# Reading substitutions in a minibinder for a bacteriocin-protection protein

The target, a bacterial bacteriocin-protection protein: MMVNKIMFRNRNEWRRWLQEHHNTESEIWLVYYKAHVSKESIRYAEAVEEALCFGWIDSQVRRIDDEKFMQRYTPRKEDSNWSASNKARVQKLIRQGMMTPAGLEKIKIAKRNKSWDRLTEIESEMRIPDDLAAAFSANPTAMENYNNLAPSHKKQYLWWLKSAKRASTRQTRIREIIARLEANIKPG

The starting minibinder, 65 residues long: MEEFKGIENLSDEEKKKKFDKVIREAAKKPGYLLLLEEYYDKLLEYYGPDIAEKYKRRVNAYLSR

A model of the two together, with the target as the first chain:
């Protein structure tokens, strides 16, 4: 089956298409030249930004040839997760006054149904608390061994520390974490 | 793109090793999920989807460990 595909020269042409079609069309494939090719087309980074302004999102990519590839754009599904990159992009686009009501509505819906924060919660689970970070600064061997752990093992240490309710218990767990990591011992 | 200079000339096994190394180094930094996504975008834009998707598979493998 042939796909509907278009090469826009710049972000303004793509924005005009979105203005006219974002609430009636269900899909489009944008064609890009690769960055090293000296031929004019919309840039991938610009295309992603404009799509977000109208509540659309990029997905599948396909090779066309040595110089070109294409990428599918669709309206964002209301329960899809928001990536860290796209959250950063919309924050910028809001500051620049480029977001439309359609794009802002998608953000509002994602915050309401909890899909906005799911990936941020994963990143937050990996954040090293300030007191543990200070202990790592004092023990570079433990820091290096921690950094080399798989994400699941890092989470086990962080979760164990986080579950301590008393400051004394928390300090004891920090010392134990440092000692185990000095010996390069995994959690569990 | 300094992290991936010359990647197009590497064998598949060499690419896999290079990607794994870059991912491990990125994972040492706070906010590394965003950095890993930025690397995908750069690989896609410069080298195209074949190389970018190989990188993405290595990211997924790393995150599932």
């Amino acid at each position: 089956m042939m796909v509907n595909k278009i090469m826009f020269r710049n972000r303004n042409e793509w924005r005009r298409w979105l203005q006219e079609h974002h609430n009636t069309e269900s899909e489009i494939w944008l064609v890009y030249y690769k960055a090293h090719v000296s031929k004019e087309s919309i840039r991938y980074a610009e295309a992603v930004e404009e799509a977000l302004c109208f509540g659309w999102i990029d997905s599948q990519v396909r090779r066309i040839d040595d110089e070109k590839f294409m990428q599918r754009y669709t309206p964002r599904k209301e329960d899809s997760n928001w990536s860290a990159s796209n959250k950063a992009r919309v924050q910028k686009l809001i500051r620049q006054g480029m977001m439309t009501p359609a794009g802002l509505e998608k953000i509002k819906i994602a915050k309401r149904n909890k899909s906005w924060d799911r990936l941020t919660e994963i990143e937050s689970e990996m954040r090293i608390p300030d007191d543990l970070a200070a202990a790592f600064s004092a023990n570079p061997t433990a820091m290096e061994n921690y950094n080399n752990l798989a994400p699941s093992h890092k989470k086990q240490y962080l979760w164990w520390l986080k579950s301590a309710k008393r400051a004394s218990t928390r300090q004891t767990r920090i010392r134990e974490i440092i000692a185990r990591l000095e010996a390069n011992i995994k959690p569990g | 793109m300094e992290e991936f200079k010359g990647i197009e000339n590497l064998s598949d096994e060499e690419k896999k090793k290079k990607f794994d190394k870059v991912i491990r180094e990125a994972a040492k930094k706070p906010g590394y999920l965003l950095l890993l996504e930025e690397y995908y975008d750069k690989l896609l834009e410069y080298y195209g989807p074949d190389i970018a998707e190989k990188y993405k598979r290595r990211v997924n493998a790393y995150l599932s460990r």

The site includes a largely hydrophobic patch formed by the target's Tyr44, Val61 and Phe69, a helix bearing Ala84, Ser85 and Arg89, and stretches around Glu123 and Pro151. The binder meets it mainly through its second and third helices.

All structures and outcomes here are computed, and none has been measured. Each design is compared with the parent, the best design so far.

## 1. E53R

Problem: What does E53R, a charge reversal in binder helix 3, do?

Solution: Predicted binding is unchanged. Glu53 rests against the target's Val61, whereas Arg53 only grazes it. Valine offers no charged partner, which may explain the indifference. The parent stays.

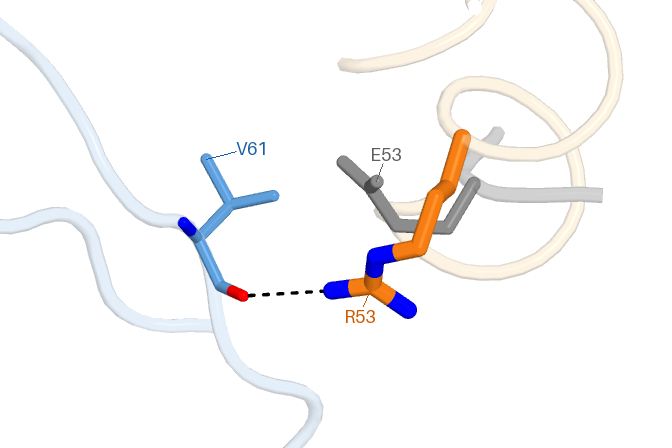
E53R beside the target's Val61, with the old side chain gray, the new one orange and target residues blue. The close-ups each come from a single predicted structure, whose polar contacts are dashed; some don't hold up in repeat predictions, and the text doesn't count them.

## 2. Y62S

Problem: How does Y62S, late in helix 3, affect the design?

Solution: It makes no real difference to predicted binding and is not kept. Tyr62 lays its ring against the target's Pro151, which the small serine hardly reaches. That contact appears dispensable.

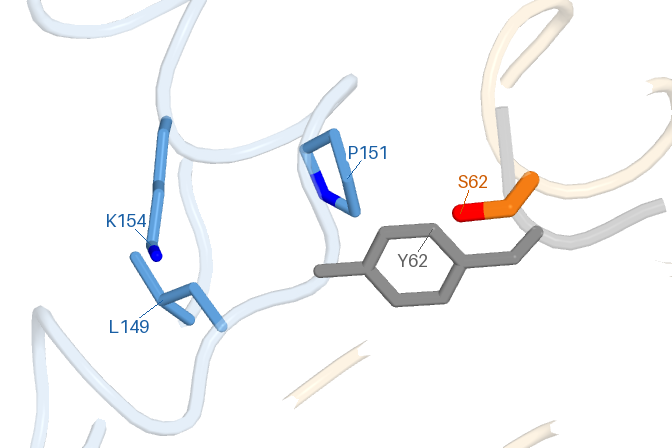
Y62S near the target's Leu149, Pro151 and Lys154.

## 3. K28A and L44A

Problem: What follows from K28A in helix 1 together with L44A in helix 2?

Solution: The design is predicted to bind far worse and is dropped. In the parent, Lys28 touches the target's Asn147, and Leu44 nestles among the target's Tyr44, Val61 and Phe69. The variant has no reliable pose. Lost hydrophobic packing is a plausible cause, but the substitutions cannot be separated.

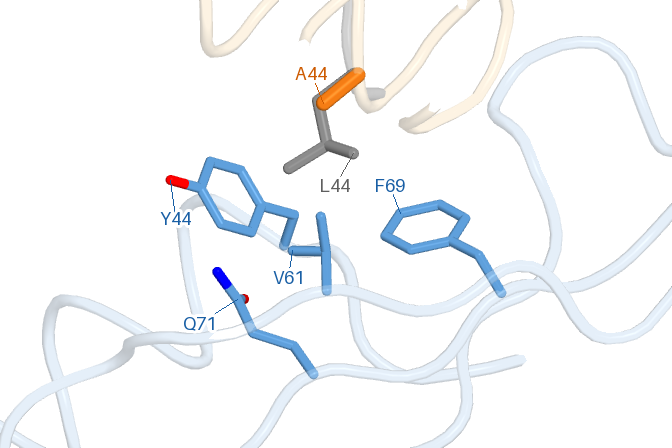
L44A, laid onto the parent's pose, with the target's Tyr44, Val61, Phe69 and Gln71.

## 4. L33D

Problem: L33D puts an acid near the start of helix 2. What happens?

Solution: Predicted binding holds level, and the parent stays. Leu33 packs against the target's Glu123, while Asp33 brings a like charge close to it. The binder's Gly31 loses its backbone hydrogen bond to Glu123, and its Glu37 loses part of its hold on the target's Ser85. The contacts do not explain why this is tolerated.

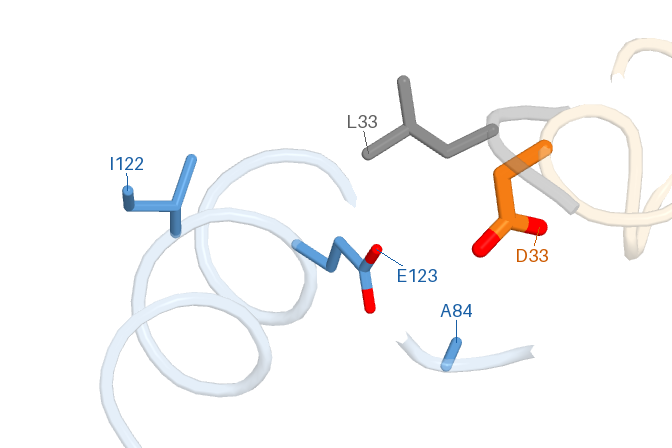
L33D with the target's Ala84, Ile122 and Glu123.

## 5. G31R and D41Y

Problem: What is the effect of G31R, in the loop before helix 2, with D41Y, within that helix?

Solution: Predicted binding is reduced, so neither is kept. The parent's Gly31 hydrogen-bonds through its backbone to the target's Glu123. Asp41 hydrogen-bonds to the target's Tyr44 and forms a salt bridge with its Arg89, which tyrosine cannot do. With no dependable pose for the variant, either substitution could be responsible.

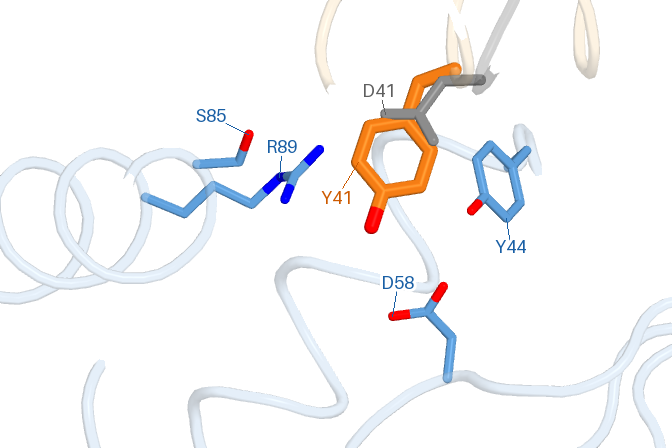
D41Y with the target's Tyr44, Asp58, Ser85 and Arg89.

## 6. E53K

Problem: How does E53K, a lysine in helix 3, fare?

Solution: Predicted binding is about the same, and the parent stays. Lys53 hydrogen-bonds to the backbone of the target's Val61 in place of packing, and the binder shifts. Its Pro30 now meets the target's Tyr157, Trp160 and Arg180, while its Lys28 leaves the target's Asn147, and its Gly31 and Leu33 leave Glu123. Gains and losses may cancel.

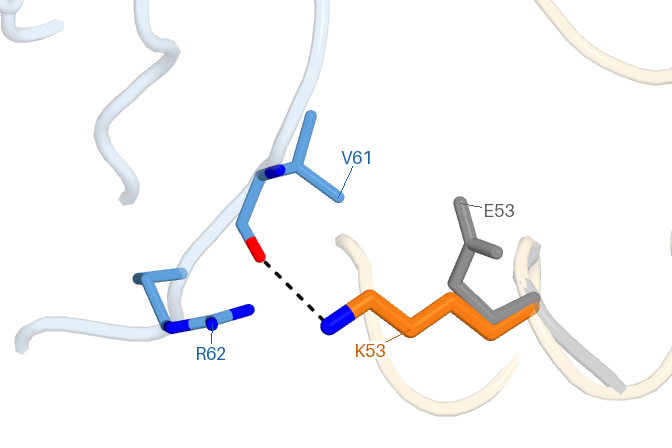
E53K near the target's Val61 and Arg62, with the old binder laid onto the new pose.

## 7. E53L

Problem: What does E53L, a nonpolar side chain at the same position, do?

Solution: This design is predicted to bind better and becomes the parent. Leu53 packs against the target's Val61, as Glu53 does. The likely difference is chemical: leucine covers a hydrophobic side chain without bringing along a charge that prefers water.

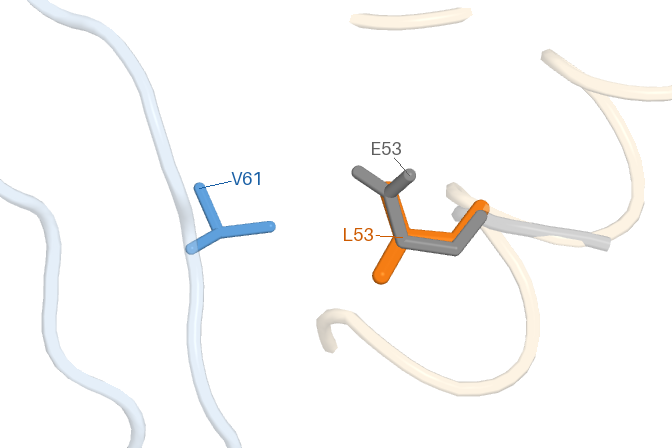
E53L beside the target's Val61.

## 8. L34E

Problem: What comes of L34E, early in helix 2?

Solution: Predicted binding is reduced, and leucine stays. Leu34 sits against the target's Ala84 and Ser85, but Glu34 makes only glancing contact. These small residues seem to suit a nonpolar cover better than a carboxylate.

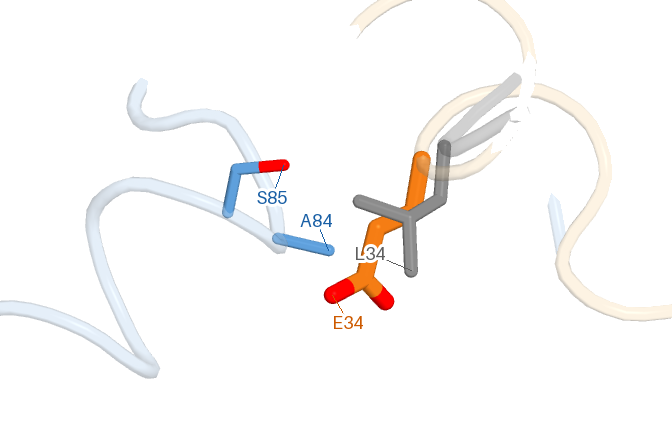
L34E with the target's Ala84 and Ser85.

## 9. Y46F and R65Y

Problem: How do Y46F, late in helix 2, and R65Y, at the binder's C-terminus, act together?

Solution: They leave predicted binding unchanged and are not kept. Phe46 packs against the target's His36, which Tyr46 only brushes. Tyr65 loses the backbone hydrogen bonding of Arg65 to the target's Ser152. The effects may offset each other, or both may be small.

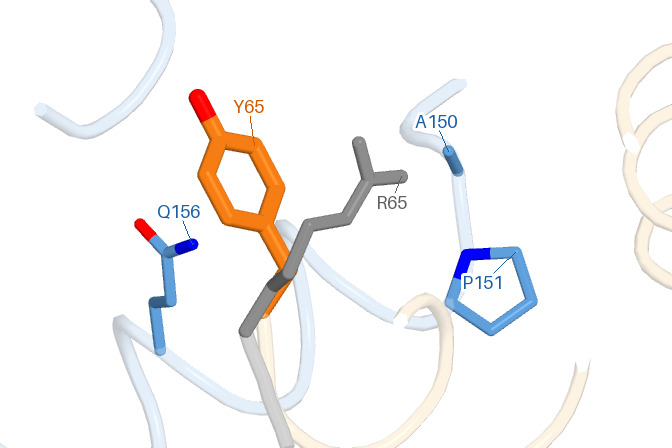
R65Y near the target's Ala150, Pro151 and Gln156.

## 10. L33M and L44Q

Problem: What happens when L33M and L44Q replace two leucines of helix 2?

Solution: Predicted binding falls sharply, and the design is dropped. No trustworthy pose remains to show whether Met33 still meets the target's Glu123. Polar glutamine seems a poor match for the target's Tyr44, Val61 and Phe69. As position 33 tolerates even aspartate in design 4, suspicion falls on L44Q, though it is not isolated.

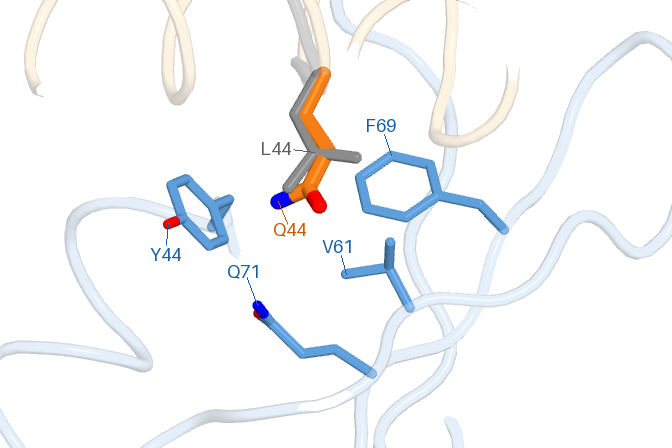
L44Q, laid onto the parent's pose, with the target's Tyr44, Val61, Phe69 and Gln71.

## 11. A26V and Y32F

Problem: What do A26V in helix 1 and Y32F at the start of helix 2 do?

Solution: Predicted binding is improved, and both enter the parent. Position 26 has no stable target contact either way. Tyr32 only skims the target's Glu123 and Met126, whereas Phe32 packs against both and hydrogen-bonds to Glu123 through its backbone. The binder's Leu33 also reaches the target's Thr120. Losing the hydroxyl may let the ring settle closer, though Val26 could contribute indirectly.

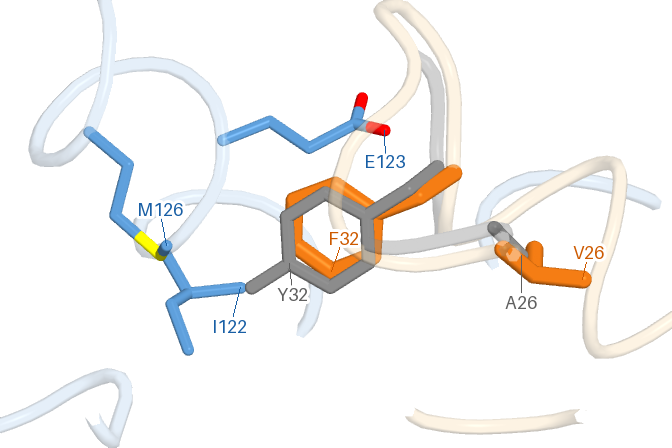
Y32F and A26V, with the target's Ile122, Glu123 and Met126.

## 12. L53P

Problem: How does the design respond to L53P in helix 3?

Solution: It is predicted to bind worse, so leucine stays. Pro53 largely loses the packing against the target's Val61 and, lacking a backbone NH, may disturb the helix. The binder's Asp50 gains a salt bridge with the target's Arg63, apparently without compensating, and its Glu45 loses a hydrogen bond to the backbone of the target's Tyr44.

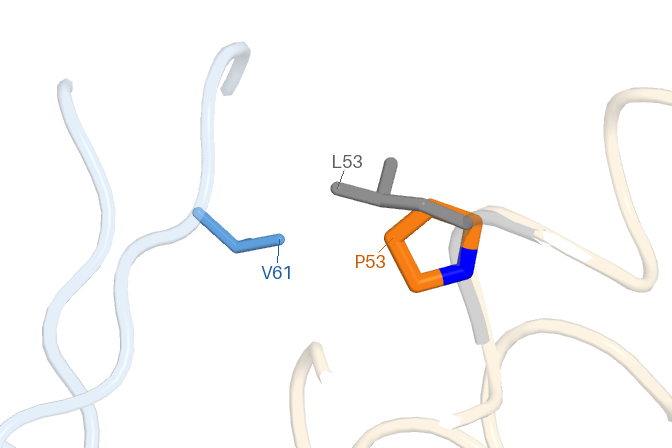
L53P beside the target's Val61.

## 13. L33F and D41N

Problem: What results from L33F with D41N, both in helix 2?

Solution: Predicted binding is greatly reduced, and the parent stays. Leu33 contacts the target's Thr120, Ile122 and Glu123. Phe33 keeps only packing against Glu123, and the binder's Phe32 loses hold of that residue. Neutral Asn41 still touches the target's Tyr44 but loses the hydrogen bond to it and the salt bridge with Arg89. Either disruption could explain the drop.

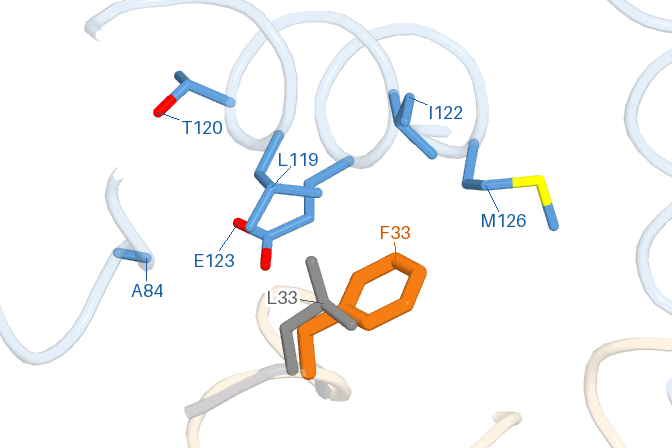
L33F with the target's Ala84, Leu119, Thr120, Ile122, Glu123 and Met126.

## 14. F32Y and R65N

Problem: F32Y restores a hydroxyl while R65N changes the last residue. What follows?

Solution: The design is predicted to bind worse and is set aside. Tyr32 keeps its contacts with the target's Glu123 but loses Met126, and the binder's Leu33 slips off the target's Ile122. Asn65 retains a backbone hydrogen bond to the target's Ser152. This fits a preference for Phe32 without isolating it.

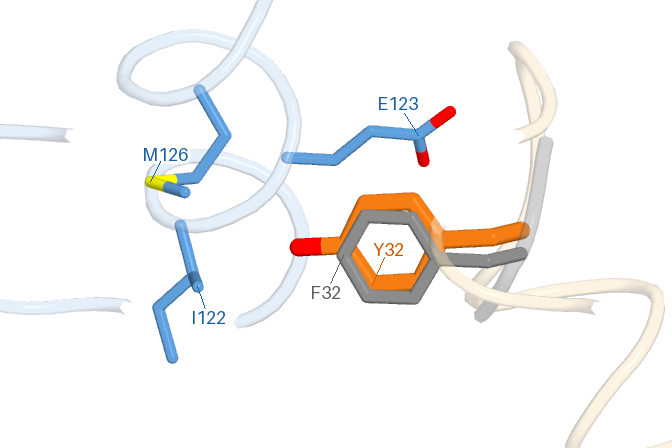
F32Y with the target's Ile122, Glu123 and Met126.

## 15. K28N and L34W

Problem: What is the effect of K28N in helix 1 with L34W in helix 2?

Solution: Predicted binding is much reduced, and neither is kept. Asn28 adds hydrogen bonds to the target's Asn147 and Lys154, and the binder's Tyr62 also bonds to Lys154. Trp34, however, keeps the target's Ala84 and Ser85 but misses Ala88, which Leu34 reaches in this parent. The binder's Leu33 loses the target's Thr120 and Ile122. The bulky ring may unseat this end of the helix, though K28N could share responsibility.

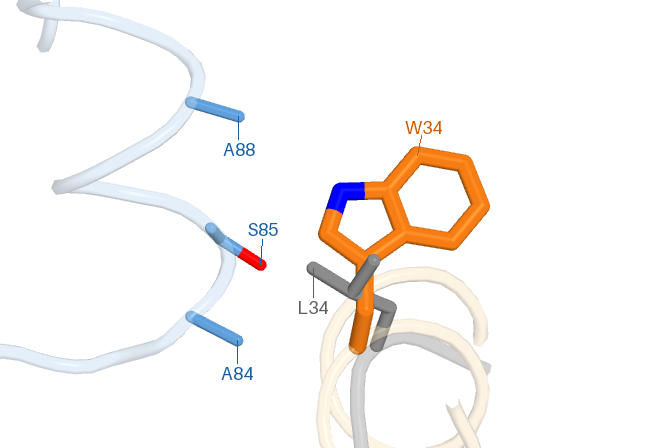
L34W with the target's Ala84, Ser85 and Ala88.

## 16. G31L and G48L

Problem: What happens when G31L and G48L change the loops flanking helix 2?

Solution: The design is predicted to bind far worse and is discarded. In the parent, Gly31 lightly touches the target's Glu123, and Gly48 the target's Lys34. The variant cannot be placed reliably. Glycine permits turns that leucine disfavors, so strain or crowding in either loop is possible.

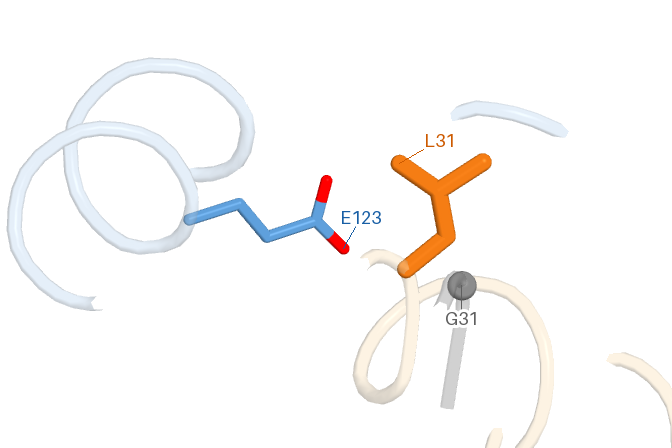
G31L near the target's Glu123.

## 17. Y39K and A61E

Problem: What do Y39K in helix 2 and A61E in helix 3 do together?

Solution: Predicted binding is improved, making this design the parent. Neither position has a lasting target contact before or after, and the binder's Glu45 loses its hydrogen bond to the backbone of the target's Tyr44. The contacts do not explain the gain; an effect on the binder's own fold is possible.

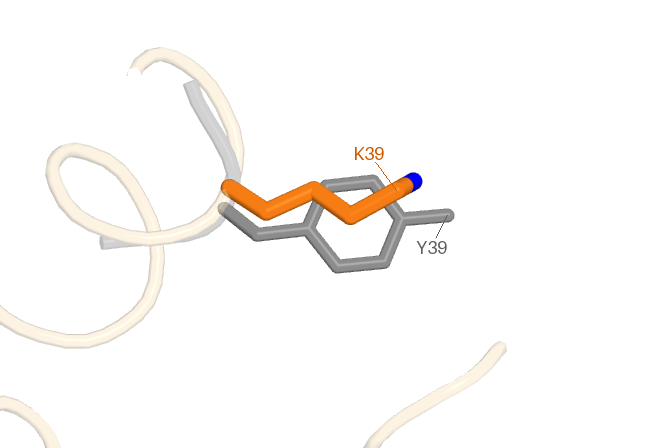
Y39K, with no target residue close enough to be drawn.

## 18. F32Y and L33E

Problem: How do the adjacent substitutions F32Y and L33E fare in helix 2?

Solution: Predicted binding is strongly reduced, so the parent stays. Tyr32 loses its hold on the target's Glu123 and Met126. Glu33 gives up the target's Thr120 and Ile122 and places a like charge beside Glu123. The binder's Lys28 and Glu37 also lose the target's Asn147 and Ala84, respectively. Since Asp33 is tolerated in an earlier parent, lost packing may matter more than repulsion alone.

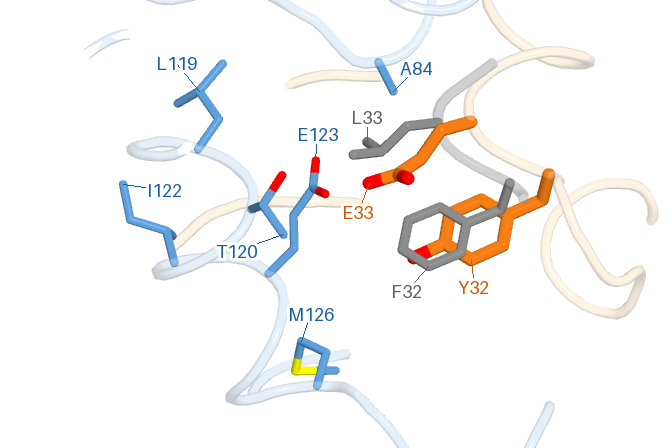
L33E and F32Y with the target's Ala84, Leu119, Thr120, Ile122, Glu123 and Met126.

## The final design

Design 17 is the best overall, carrying A26V, Y32F, Y39K, E53L and A61E. It is predicted to bind far better than the start, with a confidently modelled interface.

Its sequence: MEEFKGIENLSDEEKKKKFDKVIREVAKKPGFLLLLEEKYDKLLEYYGPDIALKYKRRVNEYLSR

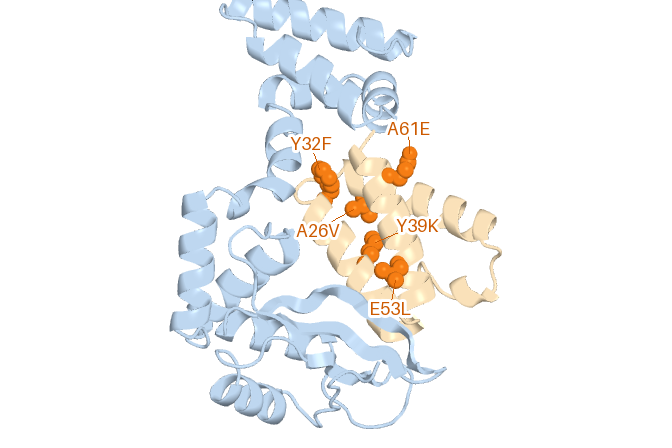
The final complex, with the target pale blue, the binder pale orange and side chains that differ from the start as orange spheres.

## What the target wants

The predictions favor nonpolar side chains at several points. The clearest cases, supported by single substitutions, are the binder's Leu53 against the target's Val61 and its Leu34 over the target's Ala84, Ser85 and Ala88. Paired substitutions suggest keeping the binder's Leu44 among the target's Tyr44, Val61 and Phe69, and its Phe32 and Leu33 along the target's Thr120, Ile122, Glu123 and Met126.

Among polar contacts, the predictions appear to favor an acid at binder position 41, facing the target's Tyr44 and Arg89. The binder's Glu37 hydrogen-bonds to the target's Ala84 and Ser85, and its Pro49 packs against the target's strands, but neither is varied. Positions 62 and 65 seem more forgiving.

The predictions disfavor glutamate at binder position 34 and proline at 53. With less certainty, they also argue against a small or polar residue at 44, bulky rings at 33 or 34, and replacing the loop glycines at 31 and 48. Added hydrogen bonds or salt bridges do not rescue predicted binding in the designs here that also lose nonpolar packing.